# Varying an antibody Fv against an Arm DNA-binding domain

The target was an Arm DNA-binding domain-containing protein from Enterobacteriaceae.

Target sequence: MSRAMNKLSDTLLRKLHGKPAEKNTFYSDGGNLSVKYLTSGKLTWYFTYRAGTGRETRPERIKLGSYPDLSLKAAREKAAQCRTWLAD

Starting Fv, with each chain numbered sequentially: VH: EVQLQQSGPELVQPGASVKISCKTSGYLFPFLDMHWVKQSHGKSLEWIGGIEVLNEKTSYKQSFKDKATLTVDKSSSTAYMELNSLTSEDSAVYYCATNGLEYWGQGTLVTVSA VL: DILLTQSPAILSVSPGERVSFSCRASQSVKVDLHWFQQRINGSPRLLIEYATSRLSGIPSRFSGSGSGTDFTLTINSVESEDIADYYCQQDYSLPLTFGSGTKLEIK

Structure prediction before any mutation:
Amino acid sequence: MSRAMNKLSDTLLRKLHGKPAEKNTFYSDGGNLSVKYLTSGKLTWYFTYRAGTGRETRPERIKLGSYPDLSLKAAREKAAQCRTWLAD
Amino acid sequence: EVQLQQSGPELVQPGASVKISCKTSGYLFPFLDMHWVKQSHGKSLEWIGGIEVLNEKTSYKQSFKDKATLTVDKSSSTAYMELNSLTSEDSAVYYCATNGLEYWGQGTLVTVSA
Amino acid sequence: DILLTQSPAILSVSPGERVSFSCRASQSVKVDLHWFQQRINGSPRLLIEYATSRLSGIPSRFSGSGSGTDFTLTINSVESEDIADYYCQQDYSLPLTFGSGTKLEIK
Repeated sequence: MSRAMNKLSDTLLRKLHGKPAEKNTFYSDGGNLSVKYLTSGKLTWYFTYRAGTGRETRPERIKLGSYPDLSLKAAREKAAQCRTWLAD
Repeated sequence: EVQLQQSGPELVQPGASVKISCKTSGYLFPFLDMHWVKQSHGKSLEWIGGIEVLNEKTSYKQSFKDKATLTVDKSSSTAYMELNSLTSEDSAVYYCATNGLEYWGQGTLVTVSA
Repeated sequence: DILLTQSPAILSVSPGERVSFSCRASQSVKVDLHWFQQRINGSPRLLIEYATSRLSGIPSRFSGSGSGTDFTLTINSVESEDIADYYCQQDYSLPLTFGSGTKLEIK
């Protein structure tokens, strides 16, 4: 079963950037990568994963950077590095 | 939530050096940016510098370039700040922070006495 | 360096009152302005990121507004647990800088 990846586009990000969101909203790209679209109009990149041991896992989210300083391509590259690290 | 645990307080003489540690709890330490912040008694917060853990790239406020050295040990998920040539002006609480400045350590008191 | 000027240095109010903290940047930081609370003997606590966005777990009585150079943190009904110092901080450009802080006192 394939997982949907690369759901975001530069066109969407350019449209959103700088326009206030009605509420803080996460948009997933797949591969544990998402962008948080804020009421300030800011777009920030997050990687989300499960941390902990055994049955006591919890979601953790790390900030990778902000669009456009961290581009969509660069955010995907960082997410791929995070996924490779977690697999080890 | 990332947890940051700093090393304990230091009482040191002028001219000495001190190395403060900041241990993180997360699996993704290499992908964090670690920041260090100084707070002198009765004064505001002052950013010292930061380190991108993965590539170990450092950035420093100009006034701290010859004072502070930021390093990491990826195997122990620990960031370090070394302060050299200590004077009474370096007496302060020092914080580490990450995920931007969302998660903070508990602070490390450094007291430089004659 | 971007200077952040906070005013006033001290706010003294009664419980239940509305209070506002001012932060002015020496040049535009767009929305890259964040608010922190620091209680006595505590570490800074991020309240509001990017001018308006309240962090999870922060009471709804806290709100932020502004963009560019003028920013406001508001507590719409002050509670005794809000006794603390409040700082603004910008990450628009390096070096990161903080305001000098505003001390909130409860009468």

Every structure and binding effect described here is a computational prediction, not a measurement.

## The heavy-chain loops

Round 1 evaluated heavy F31L + light T52N, and the result was a predicted tighter binder than the starting design. In CDR-H1, heavy F31 had rested on target Q81, C82 and W85. The leucine kept C82 and W85 and traded Q81 for I62, perhaps fitting this greasy patch better. Light N52 preserved the threonine's hydrogen bond to target T39. Elsewhere, heavy L54 reached target W85, while heavy Y27 lost several contacts. Both changes were carried into the new incumbent, the best design so far.

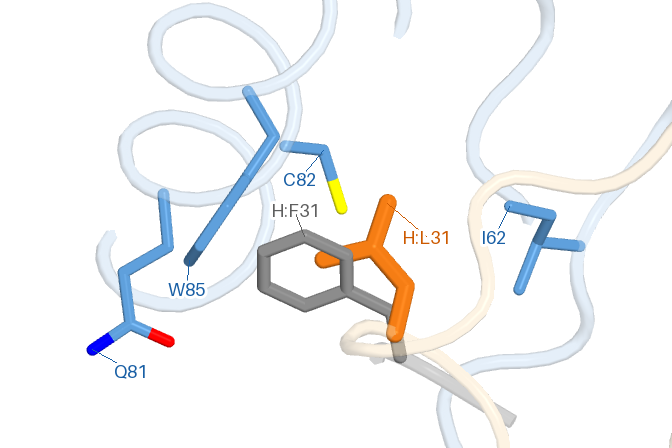
Heavy F31L beside target I62, Q81, C82 and W85, with the old side chain gray, the new one orange and target residues blue. Only one of the repeated predictions is pictured each time, with dashes for its possible hydrogen bonds; the discussion ignores those that don't recur across predictions.

With heavy L32Y + D33E + V53I in round 2, the modelled hold on the target tightened. Heavy L32 had no stable contact in the incumbent, whereas the tyrosine lay against target Y49 and I62 and hydrogen-bonded to Y49. Heavy positions 33 and 53 made no lasting contact before or after. New polar links joined heavy G26 to target R58, heavy Y103 to target E60 and light E49 to target K63. The tyrosine's ring and hydroxyl offer a plausible explanation, but the three changes were tested, and kept, together.

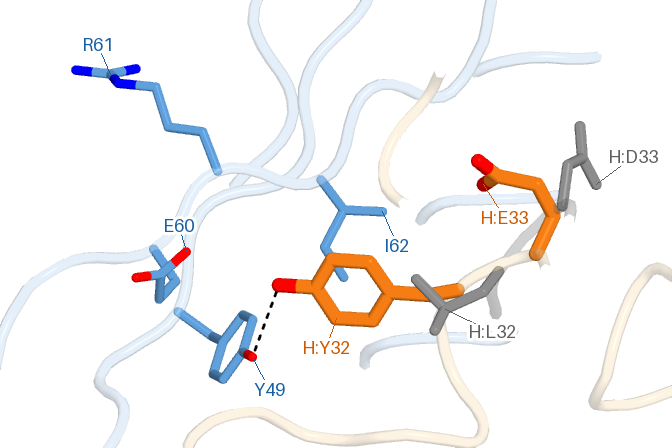
Heavy L32Y + D33E near target Y49, E60, R61 and I62.

In round 3, the heavy G26S + Y103G variant was predicted to be about as good a binder as the incumbent. The backbone bond from heavy G26 to target R58 gave way to a serine hydrogen bond to target E60, the partner that heavy position 103 lost. Heavy L28 also rearranged, and heavy Y32 lost its bond to target Y49. Gains and losses may have cancelled, and the incumbent stayed.

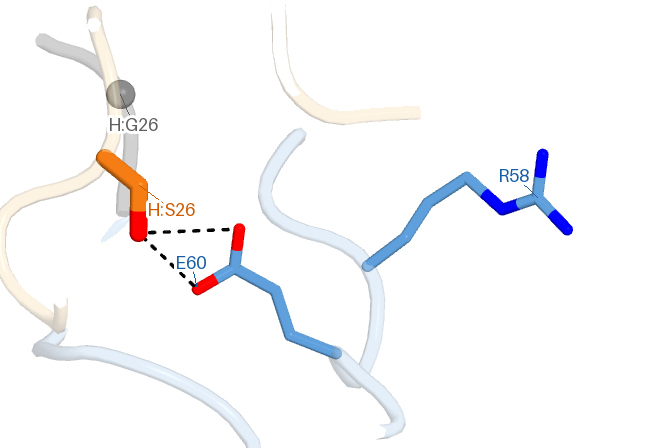
Heavy G26S with target R58 and E60.

## Around the target's lysines

With heavy E52R + heavy Y103V + light D32Y in place, the round 4 binder appeared to fall far short of the incumbent in the prediction. It could not be placed reliably on the target. Heavy E52 had made no persistent contact, heavy Y103 had bonded to target E60, and light D32 in CDR-L1 had formed a salt bridge with target K42. Since round 3 tolerated losing heavy Y103, the missing salt bridge or the added arginine seems more suspect.

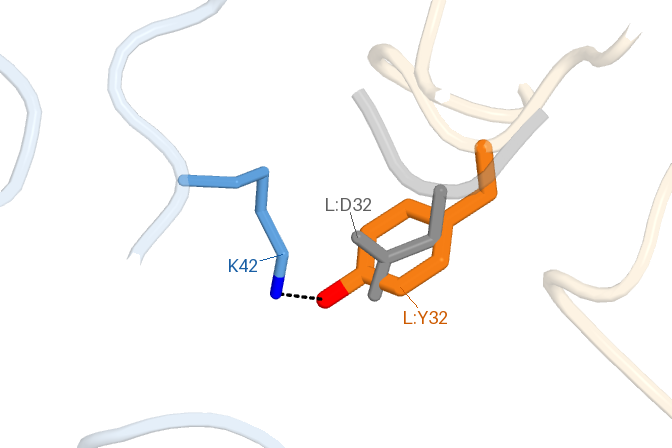
Light D32Y and target K42.

Round 5's light E49M + S53T was expected to lower affinity sharply. Light E49, a framework residue, had paired with target K36 and K63, and light S53 in CDR-L2 had hydrogen-bonded to target N24. Methionine cannot offset the lysines' charge, a possible cause, but no dependable model of the complex emerged to show it.

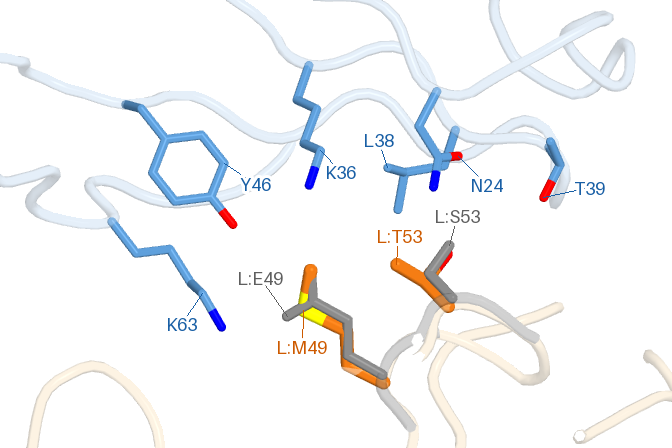
Light E49M + S53T among target N24, K36, L38 and K63.

## CDR-H1, CDR-H3 and their light-chain neighbors

Relative to the incumbent, heavy L28F + light S53T in round 6 seemed to strongly disfavor the modelled complex. Heavy F28 retained the leucine's contacts with target Y49 and L86 and added W85, but heavy Y32 stopped packing against target Y49. Light T53 touched target L38 instead of bonding to N24. The larger ring may have crowded its neighbor, though light S53T, shared with round 5, is also suspect.

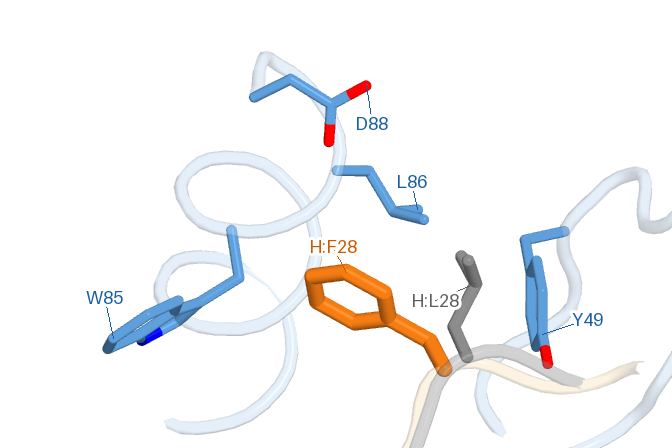
Heavy L28F against target Y49, W85 and L86.

Round 7 tested heavy G26Y + Y32F, giving a far looser predicted binder than the incumbent. Lacking the hydroxyl, heavy F32 kept target I62 but lost both the hydrogen bond and the packing with Y49. Heavy Y26 only grazed target A51 and E60, and the backbone bond to R58 vanished. Heavy L28 and Y103 lost hydrogen bonds too, suggesting that the disturbance spread.

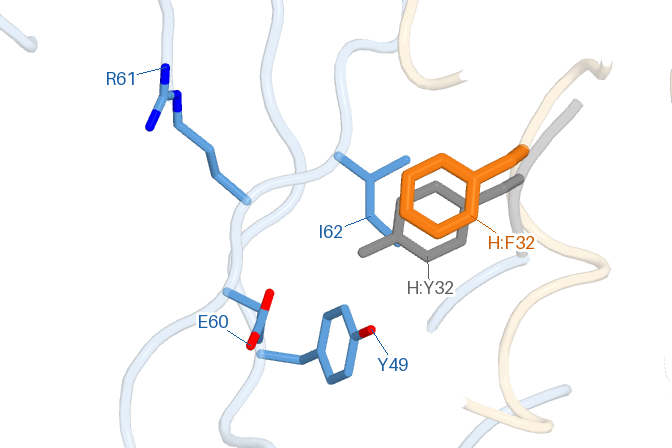
Heavy Y32F near target Y49, E60, R61 and I62.

With heavy N99W + light D32Q in round 8, the computed hold loosened greatly, and no trustworthy binding mode was found. In CDR-H3, heavy N99 had hydrogen-bonded to the backbone of target R61 and K63, a job suited to a small amide and hard for tryptophan to copy. Neutral glutamine also removed the charge facing target K42. Either loss could have been responsible.

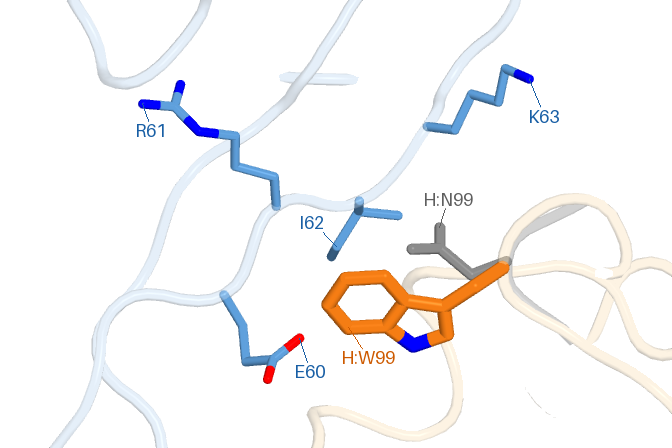
Heavy N99W, laid onto the earlier design's pose, beside target E60, R61, I62 and K63.

The heavy L28S + light Y50N variant of round 9 was predicted to be a much worse binder than the incumbent. Heavy S28 hydrogen-bonded to target Y49 and E60 and touched W85, but gave up the leucine's packing on Y49 and L86. Light Y50 had covered target L38, K42 and T44, and the shorter asparagine missed T44. Heavy Y32 switched from target Y49 to E60. The new polar contacts apparently could not repay the lost nonpolar ones.

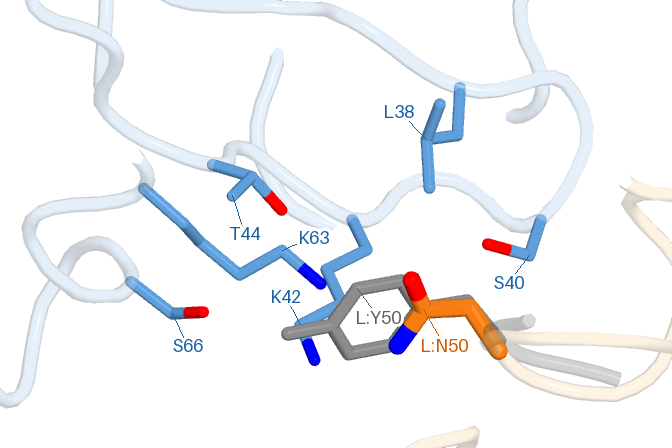
Light Y50N with target L38, K42 and T44.

With heavy G26Q + Y32V + N99W in place for round 10, the binder appeared to underperform the incumbent badly in the model, and it shifted on the target. Heavy Q26 found no regular partner, and heavy V32 lost target Y49 and merely brushed I62. Heavy W99 leaned on target K63 and G65 without the asparagine's backbone bonds. Losing several anchors at once probably let the Fv slide.

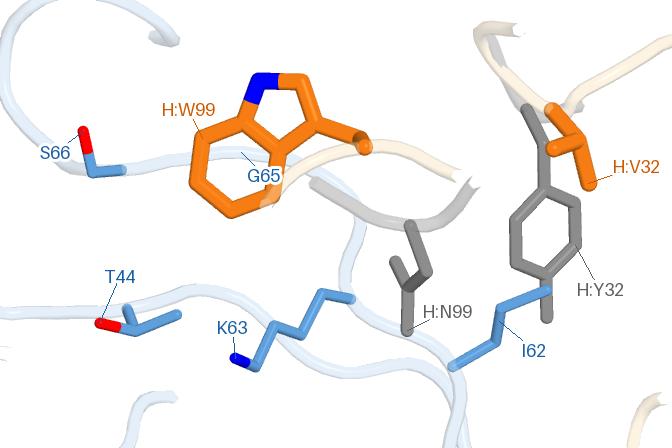
Heavy N99W + Y32V near target I62, K63 and G65, with the old binder laid onto the new pose.

## CDR-L2 and the rim of the interface

In round 11, heavy L54F + heavy Y103T + light S53F was expected to cut affinity steeply. Heavy F54 in CDR-H2 touched target W85 as the leucine had, while heavy T103 lost target E60. Light F53 replaced the hydrogen bond to target N24 with packing on N24 and L38. Heavy G26, L28 and Y32 all lost hydrogen bonds, so the added bulk may have unseated CDR-H1.

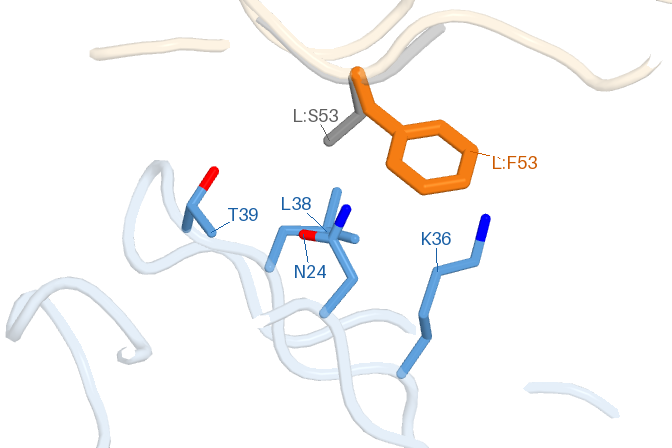
Light S53F beside target N24, K36, L38 and T39.

Relative to the incumbent, light A51T + Y92K in round 12 seemed to favor complex formation in the prediction. Neither position, in CDR-L2 and CDR-L3 respectively, touched the target consistently before or after, so the contacts do not explain the gain. Both changes entered the new incumbent.

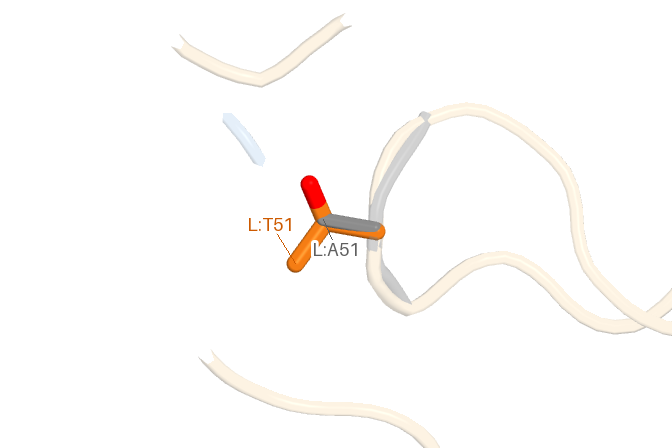
Light A51T, with no target residue close enough to be drawn.

Round 13 evaluated heavy L54Y + light E49Y, and the result was a looser predicted binder than the incumbent. Heavy Y54 kept target W85 and added Q81. Light Y49 exchanged the glutamate's salt bridge with target K63 for a hydrogen bond to K36 and contact with L38, while several CDR-H1 contacts disappeared. Together with round 5, this suggests that the lysines prefer an acidic partner.

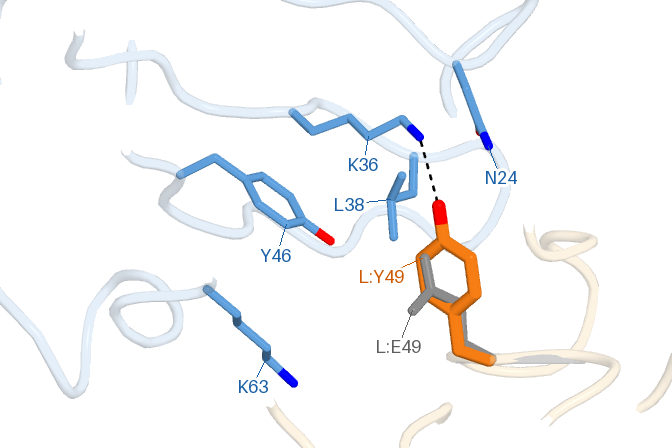
Light E49Y among target K36, L38 and K63.

With heavy E102D + heavy Y103H + light S53N in round 14, the modelled hold slackened considerably. Heavy position 102 remained without a steady partner, and heavy H103 lost target E60. Light N53 kept the bond to target N24 and added L38, so that bond alone was not enough. Heavy G26, Y32 and N99 each lost a contact, but no single change can be blamed.

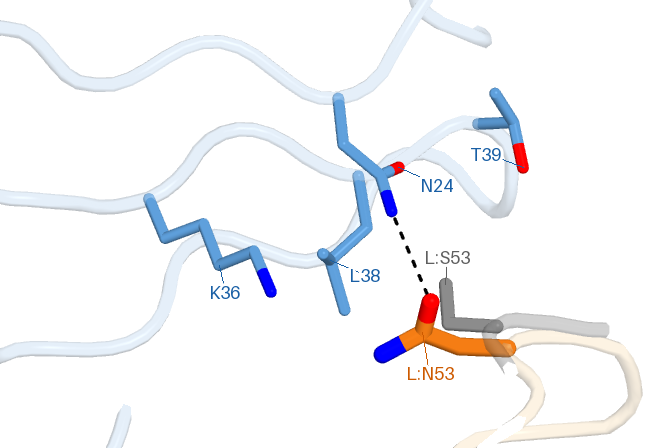
Light S53N with target N24, K36, L38 and T39.

## The heavy chain at the target's helix and strands

The heavy L28P + L31Y variant of round 15 was computed to be a far poorer binder than the incumbent, and its position on the target was uncertain. Heavy L28 had packed against target Y49 and L86, with a backbone bond to Y49, while heavy L31 had touched target I62, C82 and W85. Proline restricts the backbone and lacks an amide hydrogen, and tyrosine may be too large for a site where leucine had displaced phenylalanine.

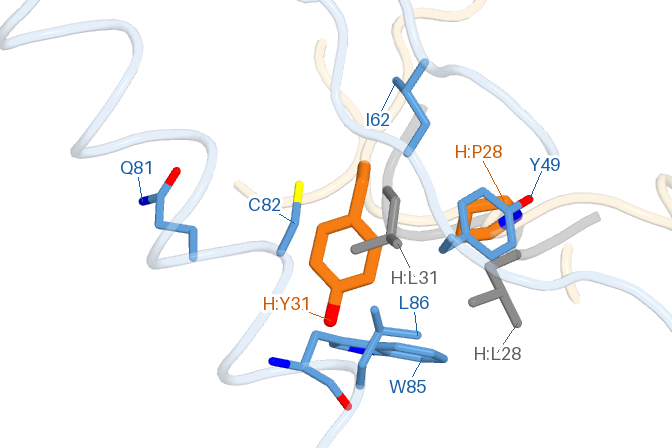
Heavy L28P + L31Y, laid onto the earlier design's pose, near target Y49, I62, C82, W85 and L86.

With heavy Y27I + Y32K + L54P in place, the round 16 binder appeared to trail the incumbent by a wide predicted margin. Heavy position 27 only skimmed target Y49 either way. Heavy K32 retained target I62 but lost Y49, and heavy P54 let go of target W85. Heavy G26, N99 and Y103 also lost hydrogen bonds. As with phenylalanine and valine, lysine apparently could not do the tyrosine's work.

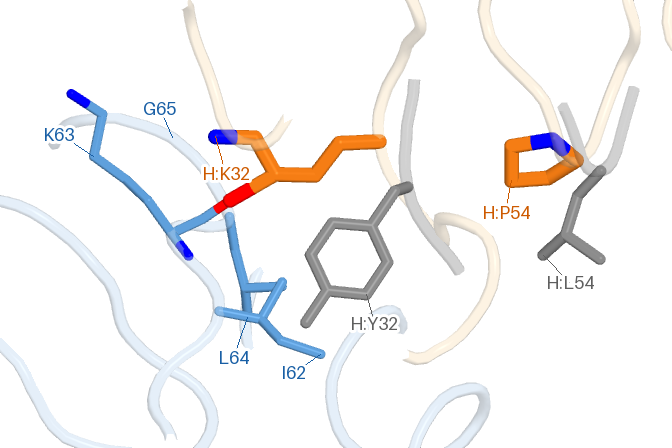
Heavy Y32K + L54P near target I62, K63, L64 and G65, with the old binder laid onto the new pose.

## What the target wants from a binder

The best design came from round 12 and was predicted to bind far better than the start, with a confidently modelled interface. It carried heavy F31L + L32Y + D33E + V53I and light A51T + T52N + Y92K.

Final sequence: VH: EVQLQQSGPELVQPGASVKISCKTSGYLFPLYEMHWVKQSHGKSLEWIGGIEILNEKTSYKQSFKDKATLTVDKSSSTAYMELNSLTSEDSAVYYCATNGLEYWGQGTLVTVSA VL: DILLTQSPAILSVSPGERVSFSCRASQSVKVDLHWFQQRINGSPRLLIEYTNSRLSGIPSRFSGSGSGTDFTLTINSVESEDIADYYCQQDKSLPLTFGSGTKLEIK

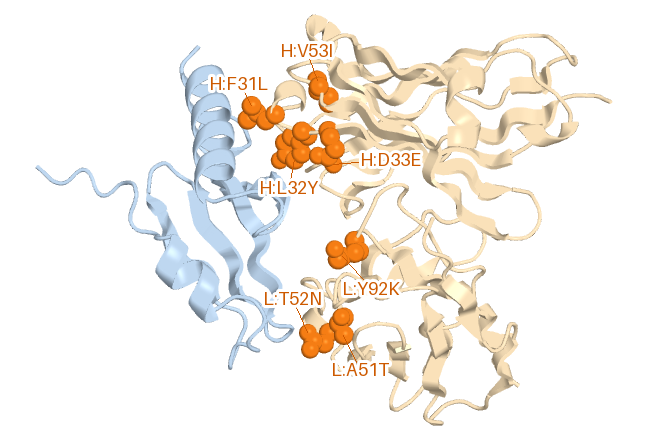
The final complex, with the target pale blue, the binder pale orange and side chains that differ from the start as orange spheres.

Because changes always came in groups, each preference is an inference. The predictions favor leucines at heavy 28, 31 and 54, which, with heavy P30, cover the nonpolar surface of target Y49, I62, C82, W85 and L86. They favor tyrosine at heavy 32 for target Y49 and I62, and asparagine at heavy 99 for the backbone of target R61 and K63.

On the light chain, they favor acidic D32 and E49 opposite target K42 and K63, aromatic Y50 across target L38, K42 and T44, polar N52 for target T39, and small S53 for target N24. Heavy Y103 seemed dispensable when heavy S26 took over its bond to target E60.

The predictions argue against neutralizing the two acids, replacing heavy Y32, putting rings in place of the three leucines, and adding bulk at heavy 26, heavy 99 or light 53. New contacts at a changed position often came with lost hydrogen bonds elsewhere, so they favor side chains that fit while leaving the neighboring anchors intact.